# Reading the interface between a minibinder and a bacterial ferredoxin

The surface this binder covers on its target, a bacterial ferredoxin, is a group of strands bearing aromatic side chains, bordered by loops and by helices that carry charged residues. The binder is an 88-residue minibinder that meets it with three helices. All structures and binding effects described here were computed with a model rather than measured.

Target sequence: MEIKPGTEAGDILRSLGHTNLQRHIFLCCDQTKDKCCSRQKSNEAWEYLKRRLNETGLAKDGRVFRTKANCLRVCTDGPIAVVYPDNVWYRSCDEAVLEKIIQEHLIKGIPVKEYRID

Starting binder: SLELDLDQYDLDEDQKEQYRTMMALFKAGKANAQSVLLAHAALMPAGKQAEAFAEMEELAADPNMSPEEKVQKAKEMLEKALEEAKNS

Co-folded model of the target and the binder:
Amino acid sequence: MEIKPGTEAGDILRSLGHTNLQRHIFLCCDQTKDKCCSRQKSNEAWEYLKRRLNETGLAKDGRVFRTKANCLRVCTDGPIAVVYPDNVWYRSCDEAVLEKIIQEHLIKGIPVKEYRID
Amino acid sequence: SLELDLDQYDLDEDQKEQYRTMMALFKAGKANAQSVLLAHAALMPAGKQAEAFAEMEELAADPNMSPEEKVQKAKEMLEKALEEAKNS
Repeated sequence: MEIKPGTEAGDILRSLGHTNLQRHIFLCCDQTKDKCCSRQKSNEAWEYLKRRLNETGLAKDGRVFRTKANCLRVCTDGPIAVVYPDNVWYRSCDEAVLEKIIQEHLIKGIPVKEYRID
Repeated sequence: SLELDLDQYDLDEDQKEQYRTMMALFKAGKANAQSVLLAHAALMPAGKQAEAFAEMEELAADPNMSPEEKVQKAKEMLEKALEEAKNS
């Protein structure tokens, strides 16, 4: 990142990684196929994830970003989630599983072993 | 510019919001290139997303490209894929 004119303190904080983005979670919602799980379950999981990331402050603080995808190569035991940069894949991501992922992996940095695919 | 105009493509509002937000974070210096590139992969047509994730991970890891160069390449890849899908 290049240093720009402006407050020197702000530029230094930005270069020290005060961008805050720690993890990016993708939730695979197969909107064109329902092989992984029903569209209803996929939509409920996606809405839950968006809401909880806002409520916990993770999204608002810029620590965690979330993206809806229809990632197609893992099309069983959905909804499927993947968390980067850790490259950890999760199965069966209903609301309860997503909450565990939020609390353990996204807040504490500890992957939830029970639902990992890898 | 580095940002693709999404309104001409068949994308839902969540897809547009997540892209525009990620691009805003990138421009503000608050998102790394990997997250930005993977956000581009997530907008690829359904049949292309798995390959796109792999390609964007590879692109993100390229030590010879600046973050801006990587995003420009990702934009070109996504634009090509979306234009091809419009014509199918």

Each trial edits the baseline, meaning the best design so far, and is compared with it. Target residues are always marked as such, and all others belong to the binder.

## Helix 1 and the rim of the interface

Is the E17L/Q34K variant a stronger binder than the baseline? No, it is predicted to be weaker. E17 in helix 1 grazes target R66, and Q34 in helix 2 grazes target Y84 and P85. The variant cannot be placed on the target with confidence, so there are no new contacts to read, and neither edit can be blamed alone.

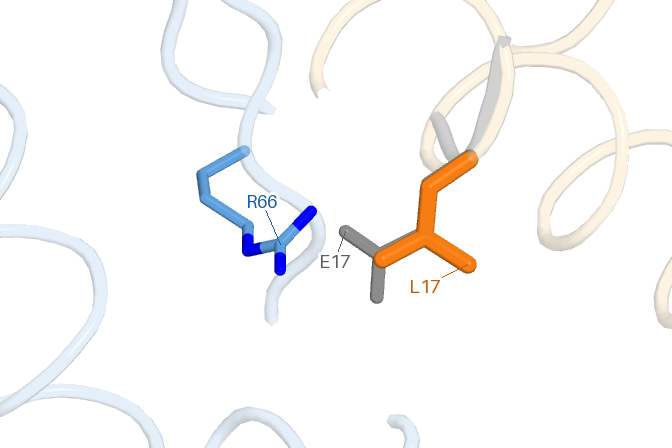
E17L is laid onto the earlier pose, with the old side chain in gray, the new one in orange and target R66 in blue. In every panel, a dashed line is a polar contact in that particular model; a bond that most other predictions lack is treated as absent in the text.

Would K30N/A46L be a step backward for this binder? Yes, predicted binding worsens. Both positions lie in loops, K30 just reaching target T19 and L21, and A46 just reaching target T32 and N70. The variant has no reliable pose, and such faint contacts do not explain the loss.

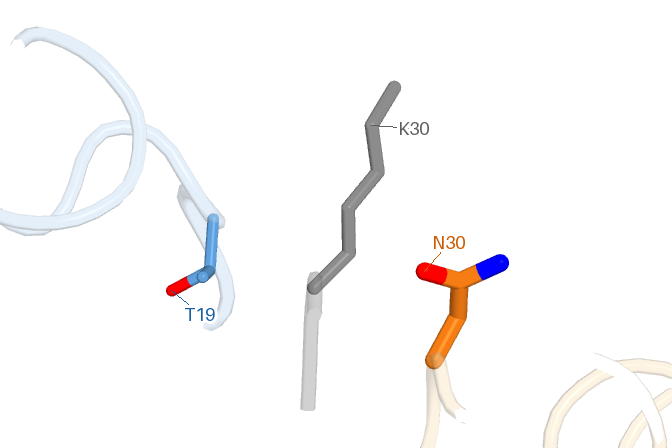
K30N is laid onto the earlier pose beside target T19.

Does E17V leave binding intact? No, it is predicted to impair it. Glutamate's light touch on target R66 gives way to an uncertain pose. Both hydrophobic replacements tried here remove a negative charge near that arginine, which may matter more than the slight contact suggests.

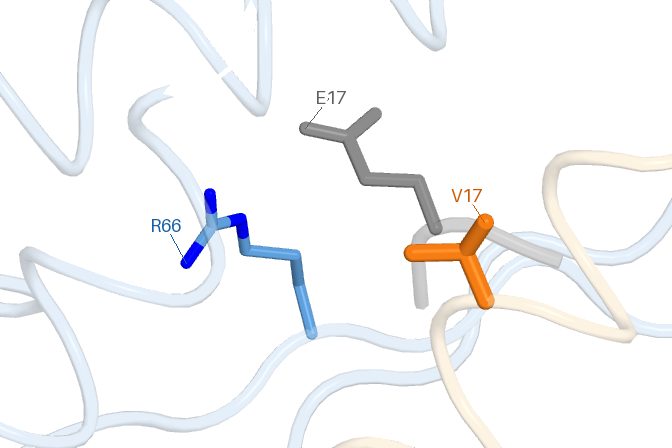
E17V is shown beside target R66.

Will the target be bound less tightly after Q18Y/A46L? Yes, far less tightly in the prediction. Q18 in helix 1 rests against target F65 and T67 and hydrogen bonds to the backbone of target K68. The variant finds no dependable placement. A tyrosine ring may be too bulky here, but A46L could also contribute.

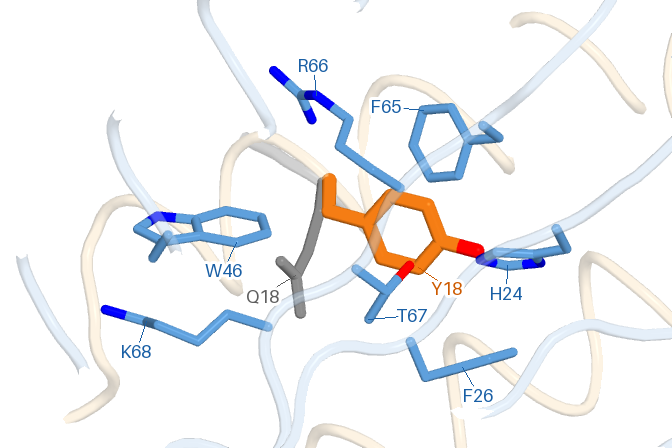
Q18Y is laid onto the earlier pose among target W46, F65, R66, T67 and K68.

Relative to the baseline, would M22W/G47I be expected to raise or lower binding? Lower it, most likely. M22 in helix 1 leans on target F65, while loop residue G47 has no lasting contact. Tryptophan might crowd the interface, or isoleucine might restrict a loop that needs glycine's freedom, but without a trustworthy pose both are guesses. The starting design remains the baseline.

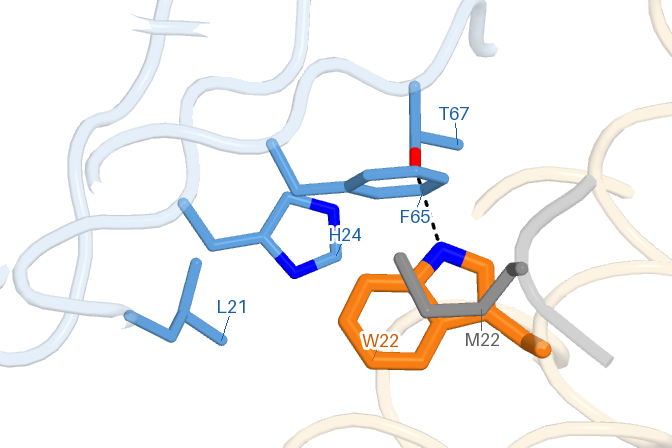
M22W is shown with target L21, H24, F65 and T67.

## Helix 2 and the target's strands

True or false: the L38A/A39F variant binds less tightly than the baseline. False; it is predicted to bind more tightly. A38 keeps leucine's contacts with target F26 and Y84. A39 only brushed target F26, whereas F39 lies against target H24, F26 and T67. Moving bulk along helix 2 may improve its fit on the strands, though neither edit is tested alone.

Elsewhere, R20 gains a salt bridge to target E8, and T21 and A24 meet target I12 and A9, while D12 and D14 lose salt bridges to target K68 and K50, respectively. Both edits are carried forward.

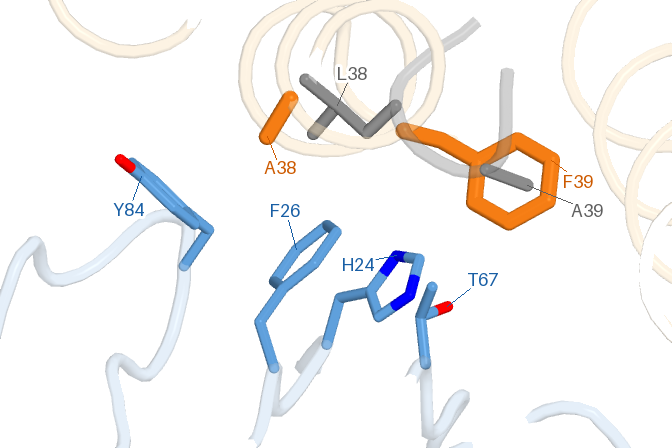
L38A and A39F are shown with target H24, F26, T67 and Y84.

## Position 49 and the helix faces

Is the Q49Y variant a stronger binder than this baseline? No, it is predicted to be far weaker. Q49 in helix 3 hydrogen bonds to both the backbone and the side chain of target N70. Tyrosine keeps the side-chain bond and reaches target C71 and L72, but gives up the backbone bond. The R20 salt bridge also goes, as does the packing of K30 and A31 against target N20 and L21. The ring may win local contact at the expense of the wider fit.

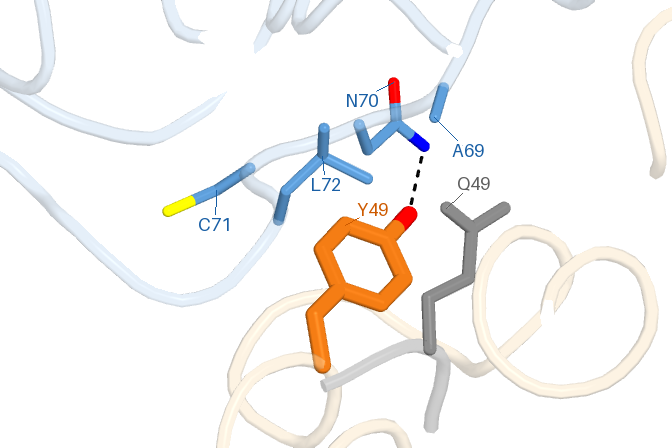
Q49Y is shown with target A69, N70, C71 and L72.

Would A24W/Q34Y be a step backward? Yes, modelled binding worsens greatly. A24 nestles against target A9, I12 and L13, and Q34 now rests on target P85. With two large rings in their place, no convincing pose emerges. The space around A24 may be too small for tryptophan, although the pair leaves the cause open.

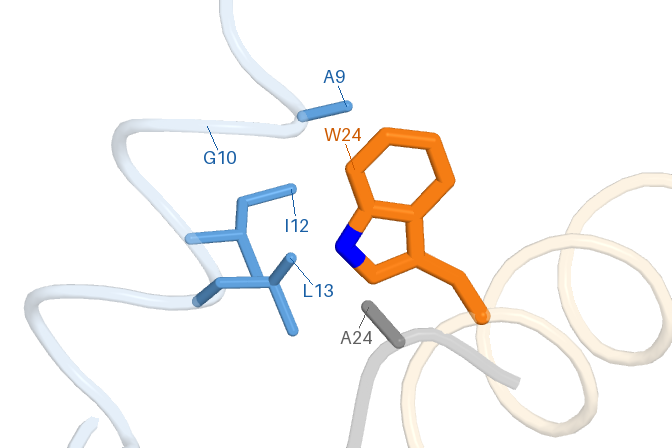
A24W is shown with target A9, G10, I12 and L13.

Does Q49F leave binding intact? No, it impairs computed binding. Phenylalanine cannot make glutamine's hydrogen bonds to target N70, and it lies against target F26 and L72 with the binder in a different pose. Neither aromatic side chain seems to suit position 49 in this baseline.

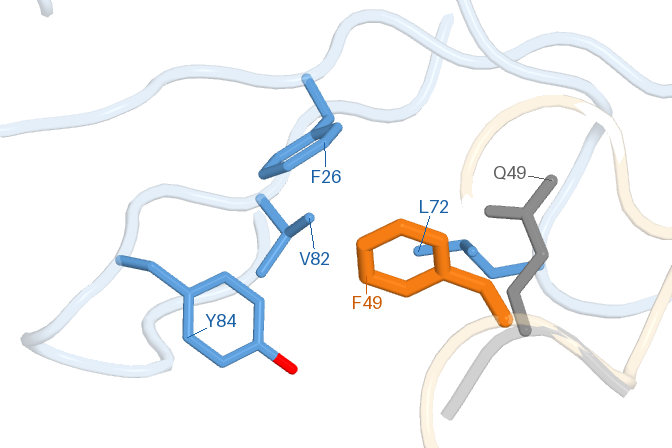
Q49F is shown with target F26, L72, V82 and Y84, with the old binder laid onto the new pose.

Will the target be bound less tightly after F39T/Q49V? No, the prediction is tighter binding. T39 only skims target H24 and F26, where phenylalanine packed, and V49 trades glutamine's hydrogen bonds for packing against target N70, C71 and L72. The pose shifts: Q15 gains a hydrogen bond to target N70, while R20 loses its salt bridge to target E8. Two smaller side chains may let the binder settle better, but their contributions cannot be separated. Both enter the baseline.

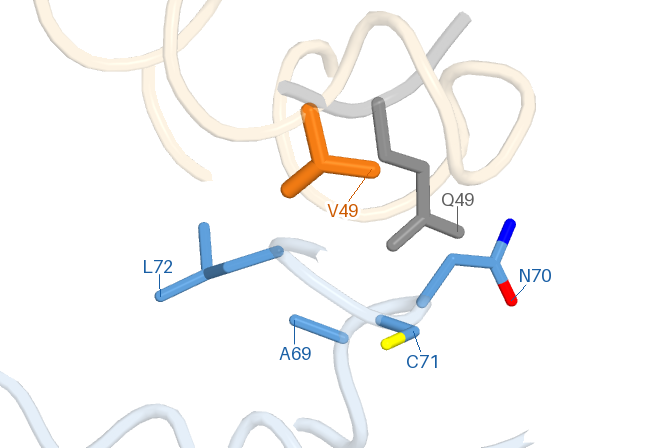
Q49V is shown with target A69, N70, C71 and L72.

## Helix 1 and the loops on both sides

Would Q18D be expected to raise or lower binding relative to the baseline? Raise it, most likely. Q18 touches target W46, F65 and T67 and bonds to the backbone of target K68. The shorter aspartate keeps contact with target F65 and forms a salt bridge with target R66. That pairing plausibly outweighs both the lost contacts and the like charge of nearby target E8. Q18D is carried forward.

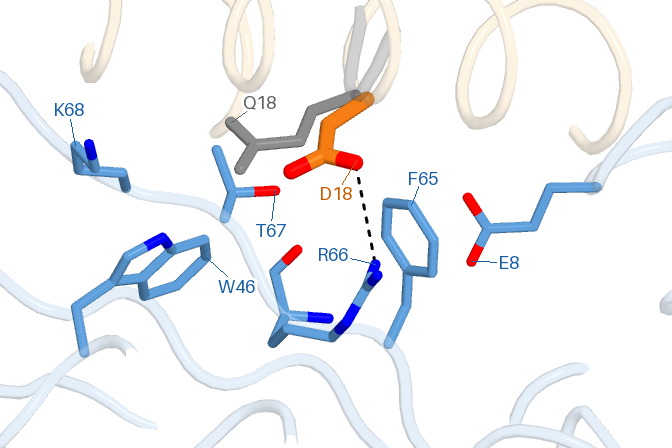
Q18D is shown with target E8, W46, F65, R66, T67 and K68.

True or false: the N32S/A46G variant binds less tightly than the baseline. True, and by a large predicted margin. Loop residue N32 lightly touches target P85, and A46 sits against target R73, but neither replacement holds a steady contact. The pose moves, giving D10 and A42 backbone hydrogen bonds to target N70 and C71 while T21 and L25 leave target A9 and I12. New hydrogen bonds evidently need not mean a better interface.

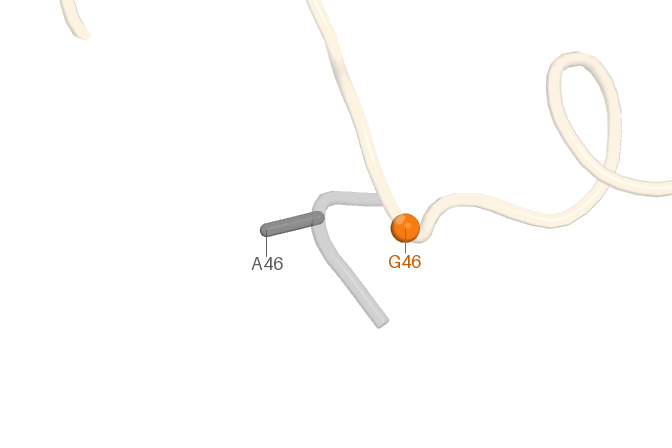
A46G is shown with the old binder laid onto the new pose and no target residue near enough to draw.

Is the Q15T/T21Y variant a stronger binder than the baseline? No, it is expected to be weaker. Q15 hydrogen bonds to target N70 and the backbone of target K68, whereas threonine hardly reaches the latter. Y21 keeps threonine's contact with target F65 but exchanges target A9 for I3, and L25 and A28 lose target I12 and L13. Lost hydrogen bonds, added bulk or both could be unsettling helix 1.

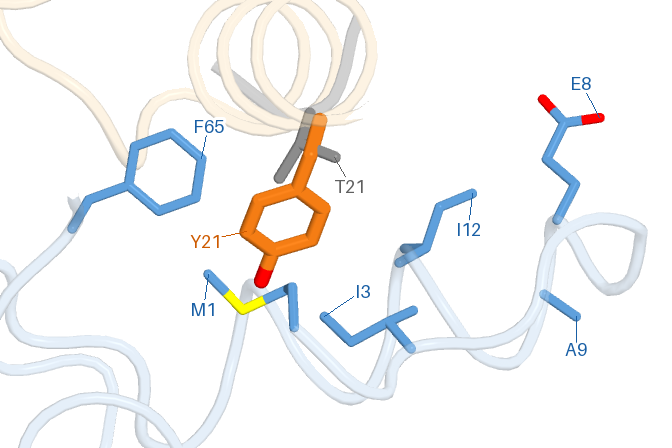
T21Y is shown with target I3, E8, A9, I12 and F65.

Would V49S be a step backward? No, in the prediction it is more like standing still. Serine keeps only target C71 of valine's packing partners, but hydrogen bonds to the backbone of target N70. Elsewhere, L43 loses its backbone bond to target N70, while D12 and D18 gain packing against target K68 and T67. A small polar residue seems about as suitable as a small hydrophobic one. The baseline keeps valine.

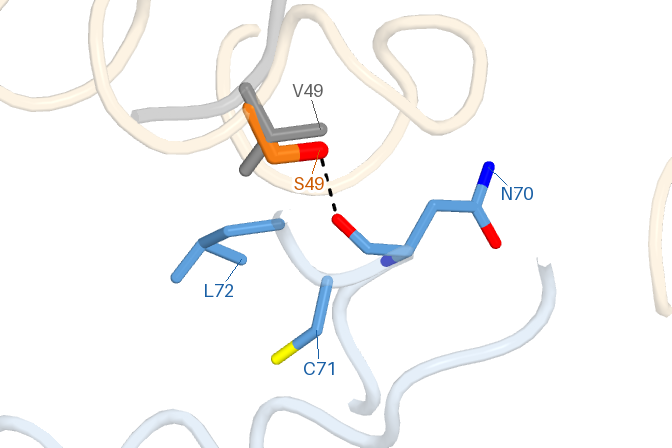
V49S is shown with target N70, C71 and L72.

Does K30E/F53A leave binding intact? No, it is predicted to impair it. K30 lies along target L13 and L16 and bonds to the backbone of target G17. Glutamate turns instead to target R14, T19 and N20, keeping the backbone bond to target L21. F53 in helix 3 fills a hydrophobic patch of target F26, A69, L72, V82, Y84 and W89, where alanine makes no steady contact. Vacating that patch is a likely cost, though K30E may share the blame.

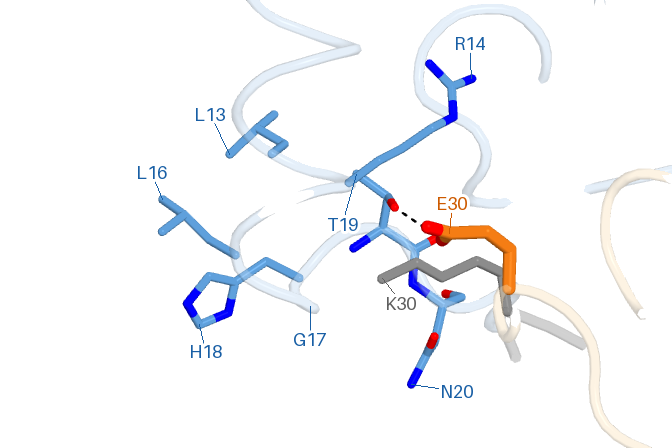
K30E is shown with target L13, R14, L16, G17, T19 and N20.

Will the target be bound less tightly after D18Q/K30Y? Yes, far less tightly as modelled. Q18 regains its bond to the backbone of target K68 but gives up the salt bridge to target R66. Y30 loses lysine's contacts and merely brushes target H18, and L25, V49 and F53 each lose some packing. Glutamine has already ranked below aspartate at position 18, and the detached position 30 probably adds to the loss.

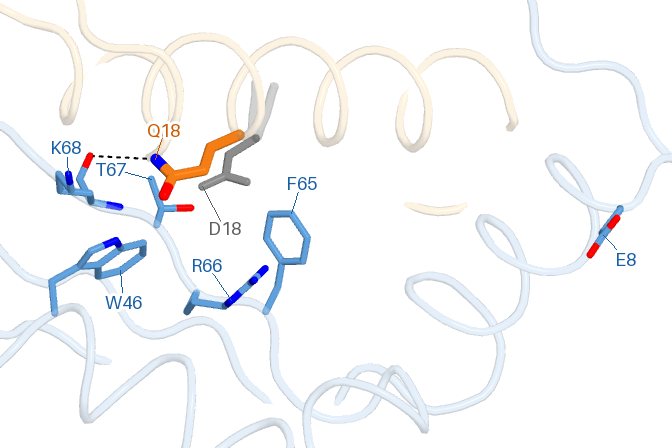
D18Q is shown with target E8, W46, F65, R66, T67 and K68.

Relative to the baseline, would A46G alone be expected to raise or lower binding? Lower it, most likely by a lot. The contact with target R73 disappears and the pose shifts, so that D18 leaves target F65 and T21 leaves target A9, despite new packing by D14, L25 and L43. A46G is therefore enough for a large predicted loss without N32S. Alanine may both touch the arginine and steady a loop that glycine loosens.

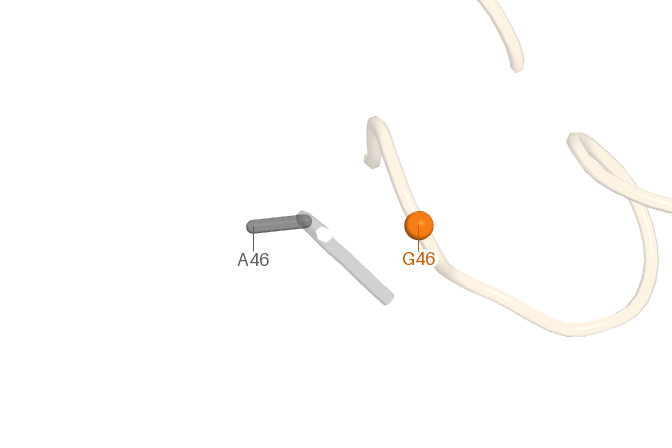
A46G is shown with the old binder laid onto the new pose, with no target residue close enough to appear.

## The whole interface

The best design carries Q18D/L38A/A39T/Q49V relative to the start. It is predicted to bind far better than the starting design, and its interface is modelled with confidence.

Final binder: SLELDLDQYDLDEDQKEDYRTMMALFKAGKANAQSVLATHAALMPAGKVAEAFAEMEELAADPNMSPEEKVQKAKEMLEKALEEAKNS

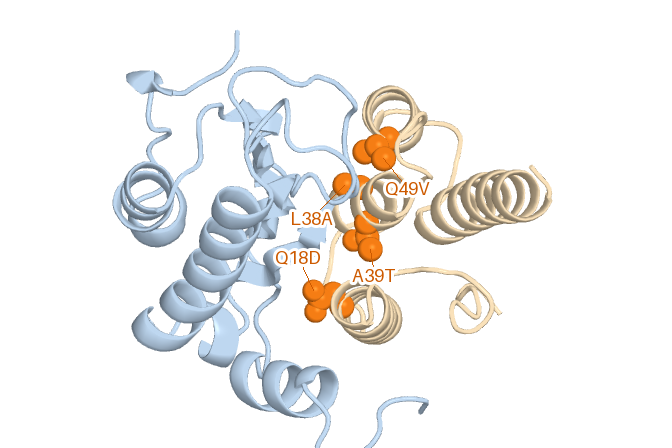
The final complex is shown with the target in pale blue, the binder in pale orange and the side chains that differ from the start as orange spheres.

Over the target's strands, the predictions favor a large hydrophobic residue, F53, in the patch around target F26, L72 and Y84, with the compact A38 and T39 nearby, although these positions were only edited in pairs. At the target loop from N70 to R73, they favor a small side chain at position 49, either valine or serine, and alanine at 46. On helix 1, the clearest preference is for aspartate at 18, paired with target R66. Paired edits also support keeping Q15 for its hydrogen bonds and K30 for its reach across target L13, L16 and G17.

The predictions argue against glycine at 46, aromatic rings at 49 and hydrophobic replacements for E17. With less certainty, because those edits had partners, they also argue against large rings at 18, 21, 22, 24, 30 and 34. Overall, they favor side chains that suit their own spot while leaving the rest of the binder seated.